# Shaping an antibody against a PemK-like toxin

The target is a PemK-like, MazF-like toxin of a type II toxin-antitoxin system from Comamonadaceae. The binder is an antibody Fv, with a heavy chain (HC) and a light chain (LC) variable domain.

Target sequence: MAGDIVWCHFPQLPGLAPGPKPRPALVLEVREVVSGRLRVLVAYGTSKKLTSLHAGEFVVGKADVGAFRLAGLQADTKFCLQDAVELDFDDTWFKPPAHRPFGENPKIGVLHASLMRKAASAWKAVHSARKVK

Starting design: VH: DVQLQESGPSLVKPSQTLSLTCSVTGDSIGSNYWSWIRKFPGNRLEYMGYVKFNGSASYNPSLKSRISITRDTSKNQYYLDLNSVTTEDTATYYCANILQDYWGQGTLVTVSA VL: DIVLTQSPATLSVTPGNSVSLSCRASQSKAKYVHWYQQKSHESPRLLIKATSKRSSGIPSRFSGSGSGTDFTLSINSVETEDFGMYFCQQATTGPLTFGGGTKLEIK

Computed backbone of the complex, before any changes:
């Protein structure tokens, strides 16, 4: 679902293979490629450089306890929508956190409705940058 | 489905700039990495670089002083410019989205006086 | 740069037999390899991603394994449509690099 936060072995640049350290990722869009096969557009989350925001970035922090808990985060997290990538929604890229006993669900939370405007603004900023040749 | 098609000259003279276009058709699904790969005579593949949907690019260091990869979202196209070519740049050039395994059919470019 | 060395350069096989293709990385930083097939006059096709995961639509006779610097593509019961070039690729560390290829041909 768009707005879900998932545990993701996001590709590390300049590489295009599953990253060694999983991280939170925000699902921006879900597409069905064939019946039962999904691709998801995801933006990675990082706990680094939280005060130097570029266009397309926003933070979910511990100061908003409700949103932070609903997102399933362990640390203040910046989501980087300018680096969104579409990945096959399978266990190549997405696995549950190791401490979860419930099998294969990589979902760790959802973006609180109160932050949806931040996400939309970040996404609009990415769209504005994308129109430049 | 996404389809990629290379276009451009098949013959380029040494010292000139090789310029290719990749036309992308089908739904844009948000993959961020639009790549150029070339295959030399003798079947050696070289990853040349990519451009992201936001316009930033990453290049193979062996080509960095000569290569430019750009895109035009209004035309749904991206481009390769390779400057100062020599006969060693003769290859089949592919555009590709390697995360989604979409490839163009390839275009042979010969560099010859 | 990470160099990927594929062996053998050419592998002749009778359809129905099984084969293994080798890819050795110059550094363990590669961590994963992808495997591509390229038939004559076609574009490359992804067979195996992240060392061992079959790409969508790839027959189960293809499998991948390996760790560290040594990686293997296995093809059980080779079919006539399997002949062509096979390349390994590391995509973990920039610049992305390909192996020199193994040609699989009919014996």
């Amino acid at each position: 679902m768009a707005g879900d936060i998932v545990w993701c072995h996001f590709p590390q640049l300049p590489g295009l293979a599953p990253g060694p350290k999983p991280r939170p990722a925000l699902v921006l869009e879900v597409r069905e490629v064939v019946s039962g096969r999904l691709r998801v557009l995801v933006a990675y989350g990082t706990s680094k450089k939280l005060t130097s925001l570029h266009a397309g970035e926003f933070v979910v922090g511990k100061a908003d306890v409700g949103a932070f808990r609903l997102a399933g985060l362990q640390a203040d997290t910046k989501f980087c929508l300018q680096d969104a990538v579409e990945l096959d929604f399978d266990d190549t890229w997405f696995k549950p956190p190791a401490h979860r006993p419930f099998g294969e669900n990589p979902k760790i939370g959802v973006l609180h409705a109160s932050l949806m405007r931040k996400a939309a603004s970040a996404w609009k900023a990415v769209h504005s940058a994308r129109k430049v040749k | 489905d996404v389809q990629l098609q290379e276009s451009g000259p098949s013959l380029v003279k040494p010292s000139q700039t090789l310029s290719l276009t990749c036309s992308v058709t089908g739904d844009s699904i948000g993959s961020n990495y639009w790549s150029w790969i070339r295959k030399f005579p003798g079947n050696r593949l070289e990853y040349m670089g990519y451009v992201k949907f936001n316009g930033s690019a990453s290049y193979n260091p062996s080509l960095k002083s000569r290569i430019s990869i750009t895109r035009d979202t209004s035309k749904n196209q991206y481009y390769l410019d390779l400057n100062s070519v020599t006969t060693e740049d003769t290859a089949t050039y592919y555009c590709a989205n390697i995360l989604q395994d979409y490839w163009g059919q390839g275009t042979l470019v010969t560099v010859s006086a | 740069d990470i160099v990927l060395t594929q062996s053998p350069a050419t592998l002749s096989v009778t359809p129905g037999n099984s084969v293994s293709l080798s890819c050795r990385a110059s550094q363990s930083k590669a961590k994963y390899v992808h495997w591509y097939q390229q038939k004559s006059h076609e574009s490359p096709r992804l067979l195996i991603k992240a060392t061992s995961k079959r790409s969508s639509g790839i027959p189960s006779r293809f499998s991948g394994s390996g760790s560290g610097t040594d990686f293997t593509l296995s093809i059980n019961s080779v079919e006539t449509e399997d002949f062509g070039m096979y390349f390994c690729q590391q995509a973990t560390t920039g610049p992305l690099t390909f192996g020199g290829g193994t040609k699989l041909e009919i014996k």

The site combines a proline-rich loop from Gln12 to Pro20, a stretch from Leu81 to Thr92 that mixes acidic and hydrophobic residues, nearby strand arginines, and a helix carrying Trp123 and Val126. Every structure here is computed, and every binding outcome is inferred from those models rather than measured.

Binder residues are marked HC or LC and numbered sequentially along each chain, not by an antibody scheme. Unmarked residues belong to the target. Each design is built on and compared with the reference, the best design so far.

## 1. What do HC Y33I and HC S58Y do to the starting design?

Predicted binding is improved. In CDR-H1, HC Tyr33 rests on Leu13, whereas HC Ile33 meets Leu16 and Val85, hydrophobic partners suited to a branched aliphatic side chain. In CDR-H2, HC Ser58 has no lasting contact, but the longer HC Tyr58 reaches Pro14. HC Asn32 also gains a hydrogen bond to Glu86.

Better nonpolar packing is a plausible cause, though the credit cannot be divided between the substitutions. Both enter the reference.

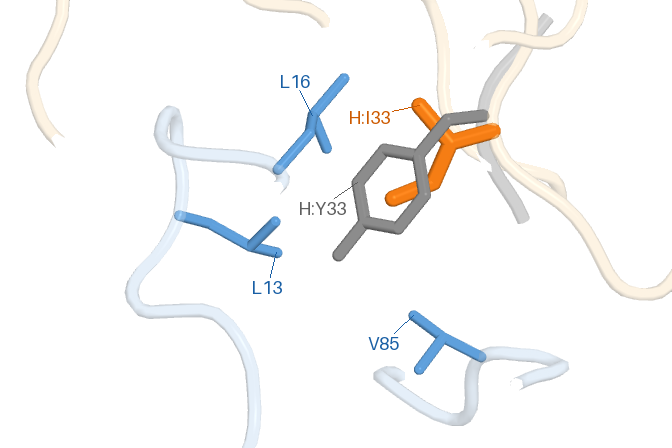
HC Y33I beside Leu13, Leu16 and Val85, with the old side chain gray, the new one orange and target residues blue. Only one of the repeated predictions is pictured each time, with dashes for its possible hydrogen bonds; the text follows the consensus of the predictions, so the two can differ.

## 2. How does LC A91Y fare?

It leaves predicted binding unchanged. LC Ala91, in CDR-L3, lies against Leu16 and hydrogen-bonds backbone to backbone with Leu16 and Ala17. Tyrosine keeps all of this and adds packing on Ala17, while HC Ile33 loses Val85. The main-chain bonds need no particular side chain, which may explain why both residues serve. The reference stays.

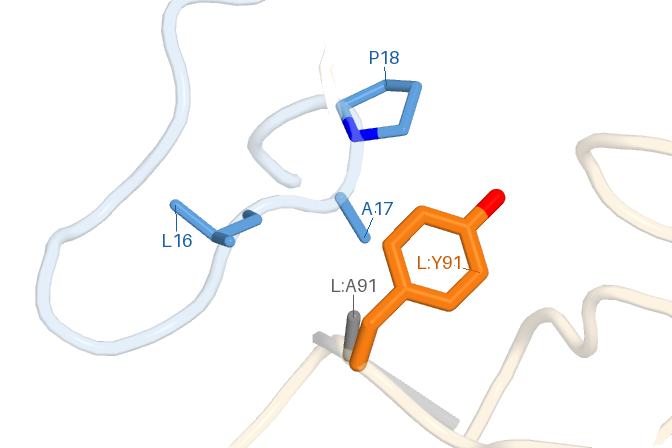
LC A91Y with Leu16, Ala17 and Pro18.

## 3. What follows from HC Y50F, HC Y102L and LC K53N?

Predicted binding is about the same, so none is kept. The CDR-H2 ring at HC position 50 stays on Pro14 and exchanges Leu16 for Leu13. In CDR-H3, HC Leu102 cannot make the tyrosine's hydrogen bond to Arg39, though the HC Gln100 backbone picks one up. In CDR-L2, LC Asn53 replaces the lysine's salt bridge to Asp91 with a hydrogen bond to Thr92. The lost polar contacts seem either dispensable or compensated.

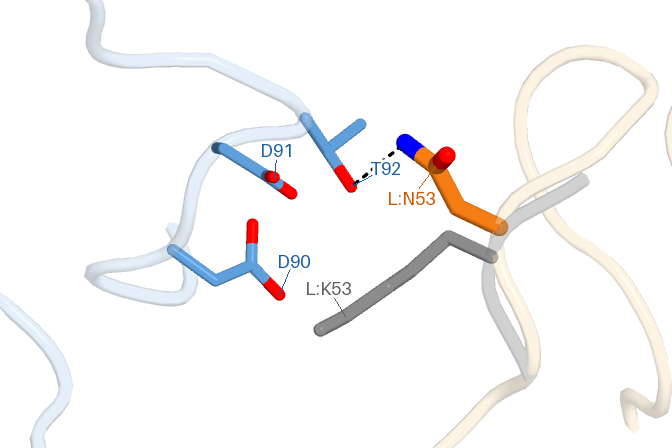
LC K53N with Asp90, Asp91 and Thr92.

## 4. What is the effect of HC F53V?

This substitution improves predicted binding. In CDR-H2, HC Phe53 lies against Ala84, Val126 and Arg130. Valine keeps Ala84 and meets Gln82 and Trp123 instead of the others. HC Asn54 now touches Gln82, HC Asn32 packs against Glu86, and HC Tyr50 hydrogen-bonds to the Pro14 backbone.

The compact side chain probably lets the neighboring loops settle more snugly. As the only substitution, it earns the credit and joins the reference.

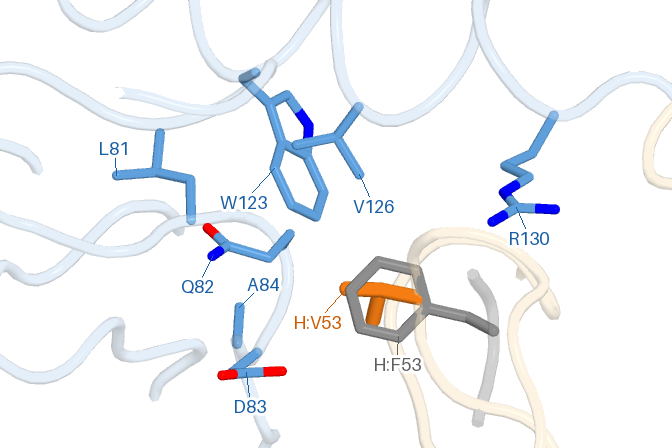
HC F53V among Leu81, Gln82, Asp83, Ala84, Trp123, Val126 and Arg130.

## 5. What about HC S56D, LC A91Y and LC T93S?

Together they leave predicted binding unchanged. HC Ser56, in CDR-H2, only grazes Arg130, whereas aspartate forms a salt bridge with it. LC Tyr91 again adds packing on Ala17, as does LC Thr92, and neither residue at LC position 93 holds a contact. Meanwhile LC Ser56 loses its hydrogen bond to Arg37, and LC Lys53 leaves Thr92.

Gains and losses may cancel, or the salt bridge may be worth little in competition with water. The reference stands.

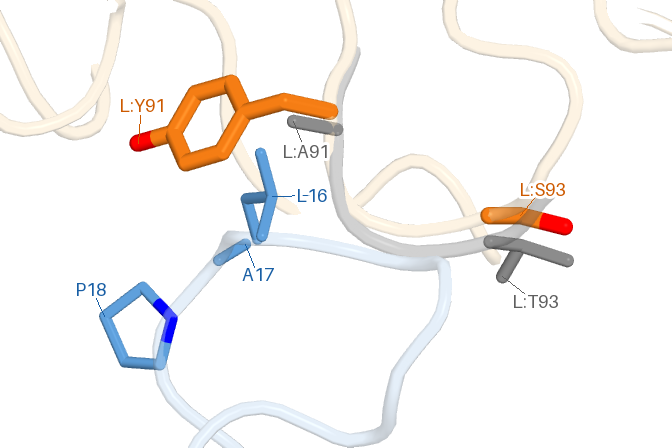
LC A91Y and LC T93S, with Leu16, Ala17 and Pro18.

## 6. Where do HC Y50F, HC Y102R and LC S56N lead?

No change in predicted binding results, and the reference is retained. HC Phe50 still covers Pro14 and Leu16 but lacks the hydroxyl that bonds to the Pro14 backbone. HC Arg102 swaps a hydrogen bond to Arg39 for a nearby like charge. In CDR-L2, LC Asn56 rests against Arg37 without the serine's hydrogen bond. HC Gln100 bonds to Glu86 itself rather than to its backbone.

These changes look unfavorable, so the contacts do not explain the even result.

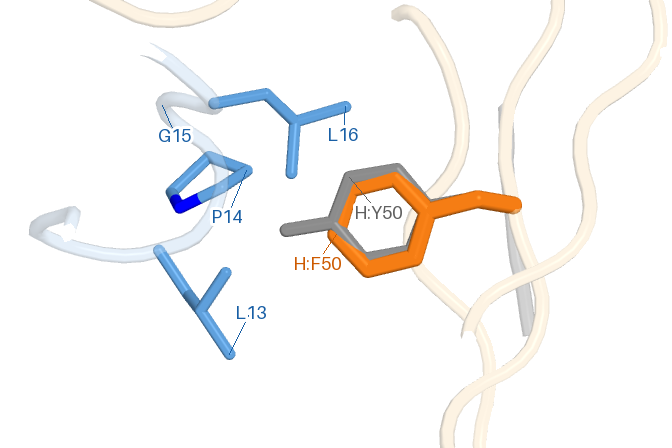
HC Y50F with Leu13, Pro14, Gly15 and Leu16.

## 7. How does the pair HC S31H and HC I33F compare?

Predicted binding is level with the reference, and neither is adopted. HC Ser31, in CDR-H1, makes only glancing contacts, while histidine hydrogen-bonds to Glu29 and leans on Trp123. HC Phe33 keeps the isoleucine's partners, Leu16 and Val85, and adds Leu13. LC Ser56 loses its bond to Arg37. There is evidently room for these rings, but extra contact does not automatically bring a predicted gain.

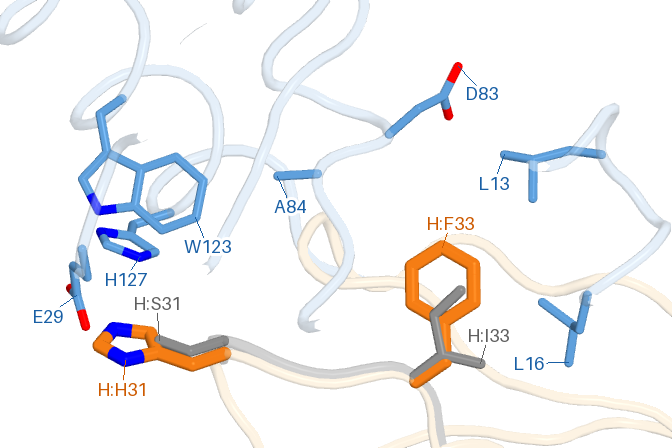
HC I33F and HC S31H with Leu13, Leu16, Glu29, Asp83, Ala84, Trp123 and His127.

## 8. What happens with LC Y32I and LC K53Y?

Predicted binding is unchanged, as is the reference. In CDR-L1, LC Tyr32 lies on Pro18, while isoleucine merely brushes Ala17 and Pro18. LC Tyr53 keeps the lysine's contact with Thr92 but gives up the Asp91 salt bridge, and LC Lys49 also reaches Thr92. As in design 3, that bridge appears replaceable.

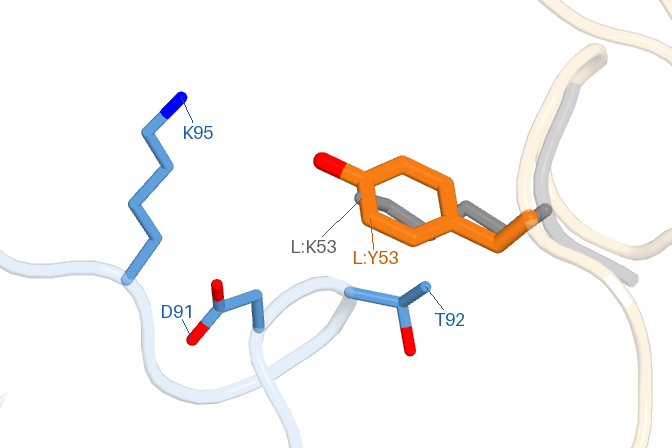
LC K53Y with Asp91, Thr92 and Lys95.

## 9. What comes of HC N32F, HC L99R and HC Y102E?

Predicted binding is greatly reduced, and the antibody adopts a different pose. HC Asn32 hydrogen-bonds to Glu86 in the reference, but phenylalanine cannot, and sits on Gln82 and Ala84. HC Leu99, in CDR-H3, fits among Leu16, Leu87 and Trp93. Arginine instead bonds to the backbone of Pro11 and Gly15 and lies along Leu16 and Val85. HC Glu102 loses Arg39 despite their opposite charges.

A charge in a hydrophobic patch and the lost Glu86 bond are both plausible causes, but neither is isolated. All three substitutions are dropped.

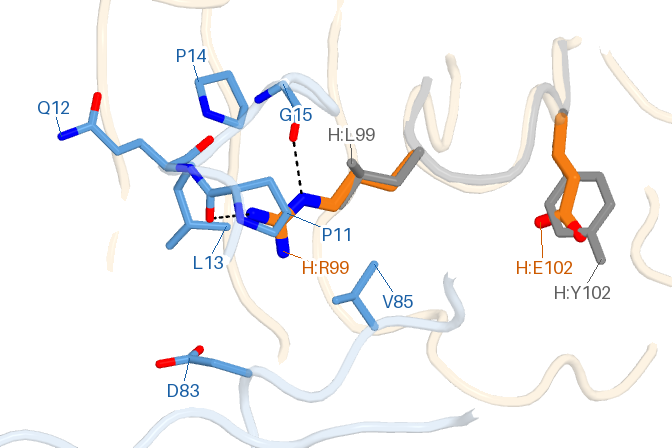
HC L99R and HC Y102E with Pro11, Gln12, Leu13, Pro14, Gly15, Asp83 and Val85, the reference binder overlaid on this design's pose.

## 10. How do HC S56D, HC I98S and LC A91Y fare?

The combination improves predicted binding. HC Asp56 this time holds no steady contact, and LC Tyr91 adds its usual packing on Ala17. In CDR-H3, HC Ile98 presses on Leu16, whereas serine only skims Leu16 and Glu86. HC Leu99 leaves Leu16 and Trp93 and gains Arg39, which HC Gln100 no longer packs against. HC Val53 gains Val126, and the HC Ser31 backbone bonds to Arg31.

Design 5 contains HC S56D and LC A91Y without benefit, which points toward HC I98S, although it is never tested alone. A smaller residue may let CDR-H3 reseat, perhaps helped by LC Tyr91 also lying against Leu16. All three pass into the reference.

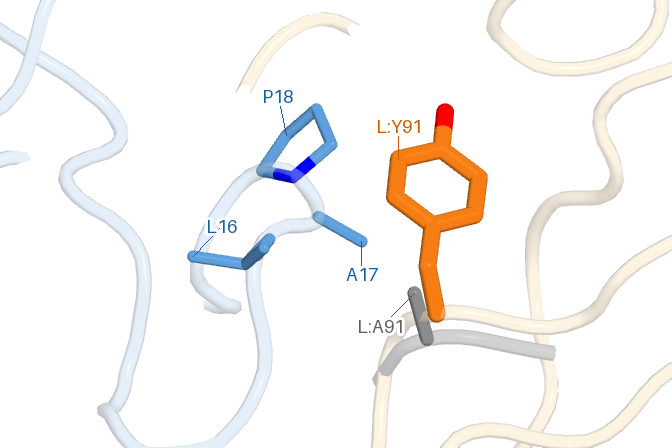
LC A91Y beside Leu16, Ala17 and Pro18.

## 11. What do HC Y50S, HC S98F and HC L99I bring?

Predicted binding falls sharply and the pose shifts, so the reference stays. HC Ser50 loses the tyrosine's packing and backbone bond at Pro14 and scarcely reaches Leu16. HC Phe98 restores bulk against Leu16. HC Ile99 keeps Leu87 but exchanges Arg39 and Glu86 for Leu16, Val85 and Trp93. The CDR-H1 bonds to Arg31 and Glu86 disappear.

Since phenylalanine is tolerated at HC position 50, losing the ring may matter more than losing the hydroxyl. Crowding in CDR-H3 could contribute too.

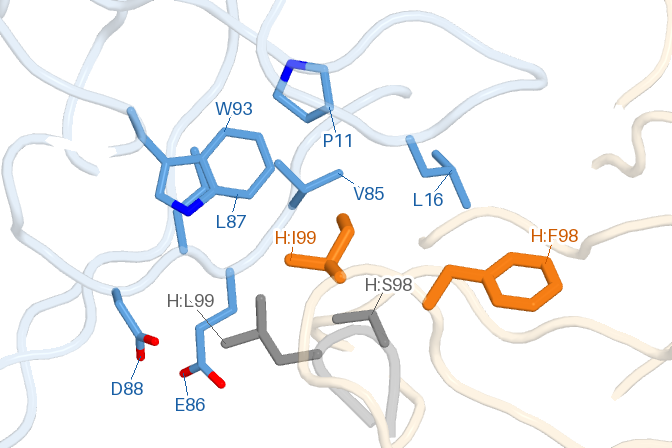
HC L99I and HC S98F with Pro11, Leu16, Val85, Glu86, Leu87, Asp88 and Trp93.

## 12. What is the result of HC G30A and HC S31T?

Predicted binding is unchanged, and neither is kept. In CDR-H1, HC Ala30 grazes His127 much as glycine does. HC Thr31 retains the backbone bond to Arg31, adds a side-chain bond to it and touches Trp123, while LC Lys53 stops packing on Asp90. As in design 7, added contacts at HC position 31 seem to count for little.

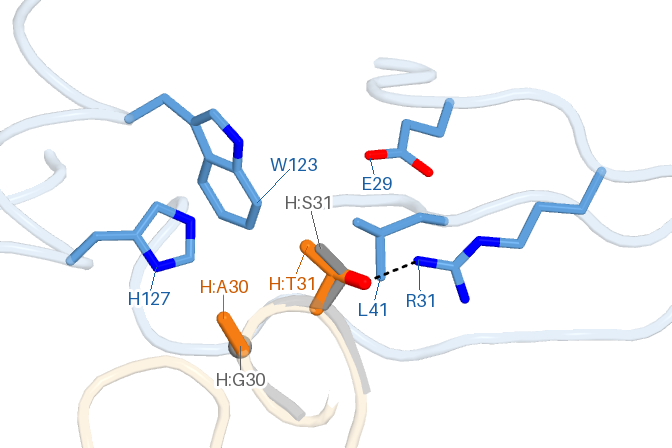
HC S31T and HC G30A with Glu29, Arg31, Leu41, Trp123 and His127.

## 13. How do HC S31T, HC L99F and LC T92K perform?

They reduce predicted binding and are discarded. HC Thr31 now rests on Leu41, without the bond to Arg31. HC Phe99 keeps the leucine's partners, Arg39, Glu86 and Leu87, and extends to Asp88. In CDR-L3, LC Lys92 lies on Ala17, which threonine only brushes. HC Val53 loses Gln82 and Val126.

HC S31T is tolerated in design 12, so suspicion falls on the other two. The larger HC Phe99 may nudge the heavy chain out of place, but the lysine cannot be excluded.

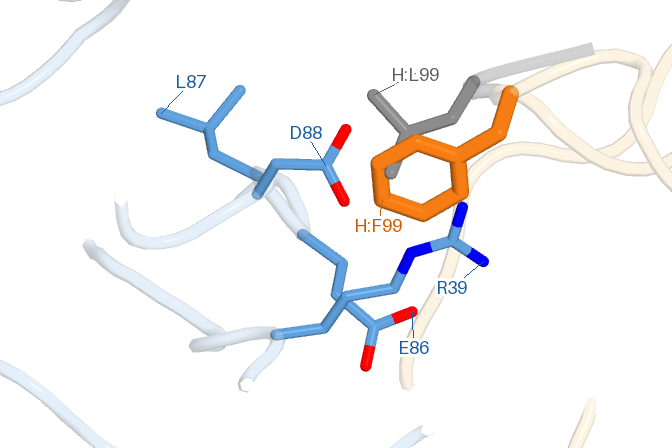
HC L99F with Arg39, Glu86, Leu87 and Asp88.

## 14. What does HC D27S do?

Predicted binding stays the same. HC Asp27, in CDR-H1, sits near the like-charged Glu86, and serine removes that pairing without forming a lasting contact. The repulsion is probably weak, perhaps screened by water. The reference keeps its aspartate.

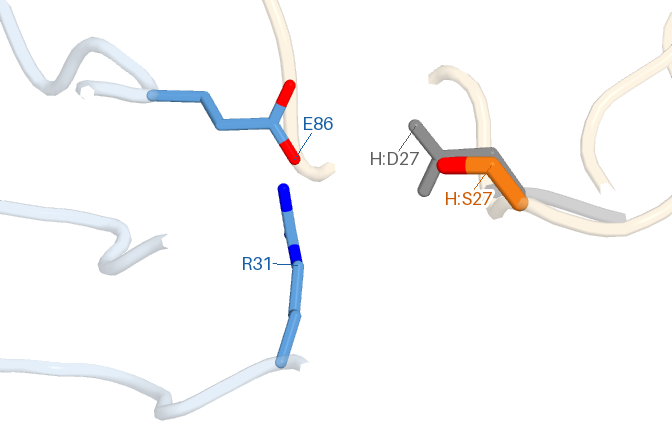
HC D27S with Arg31 and Glu86.

## Which design is best overall?

Design 10 is best, with a confidently modelled interface and predicted binding greatly improved over the start. It carries HC Y33I, F53V, S56D, S58Y and I98S, plus LC A91Y.

Final design: VH: DVQLQESGPSLVKPSQTLSLTCSVTGDSIGSNIWSWIRKFPGNRLEYMGYVKVNGDAYYNPSLKSRISITRDTSKNQYYLDLNSVTTEDTATYYCANSLQDYWGQGTLVTVSA VL: DIVLTQSPATLSVTPGNSVSLSCRASQSKAKYVHWYQQKSHESPRLLIKATSKRSSGIPSRFSGSGSGTDFTLSINSVETEDFGMYFCQQYTTGPLTFGGGTKLEIK

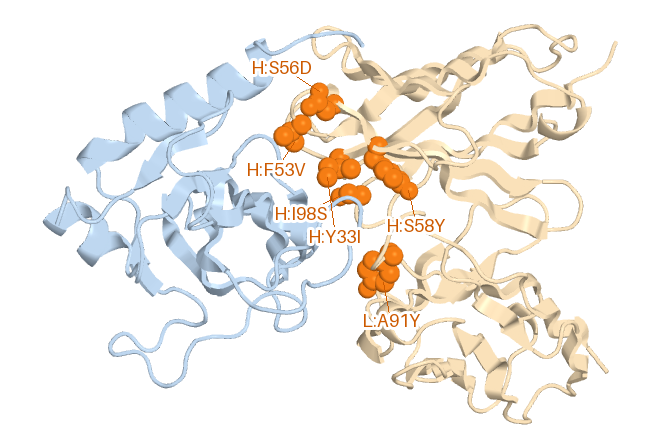
The whole final complex, with the target pale blue, the binder pale orange and side chains that differ from the start as orange spheres.

## What does this target want from a binder?

The predictions favor nonpolar cover for the Pro14 to Ala17 loop, with aromatic rings at HC positions 50 and 58 and main-chain hydrogen bonds from LC position 91, whether alanine or tyrosine. They favor isoleucine or phenylalanine at HC position 33, near Leu16 and Val85, and a compact valine at HC position 53, between Ala84 and the helix.

In CDR-H3, the favored pairing is a small HC Ser98 beside HC Leu99, which lies on Arg39, Glu86 and Leu87. Every design that replaces this leucine has reduced predicted binding, though always alongside other substitutions. The best model also keeps HC Asn32 bonded to Glu86, and salt bridges from HC Lys52 to Asp83, HC Asp101 to Arg39 and LC Lys49 to Asp88.

Changes at HC positions 27, 30 and 31 or LC position 53 bring no predicted gain. The models argue against combinations that add charge or bulk at HC position 99, strip the ring from HC position 50, or break the hydrogen bond between HC Asn32 and Glu86.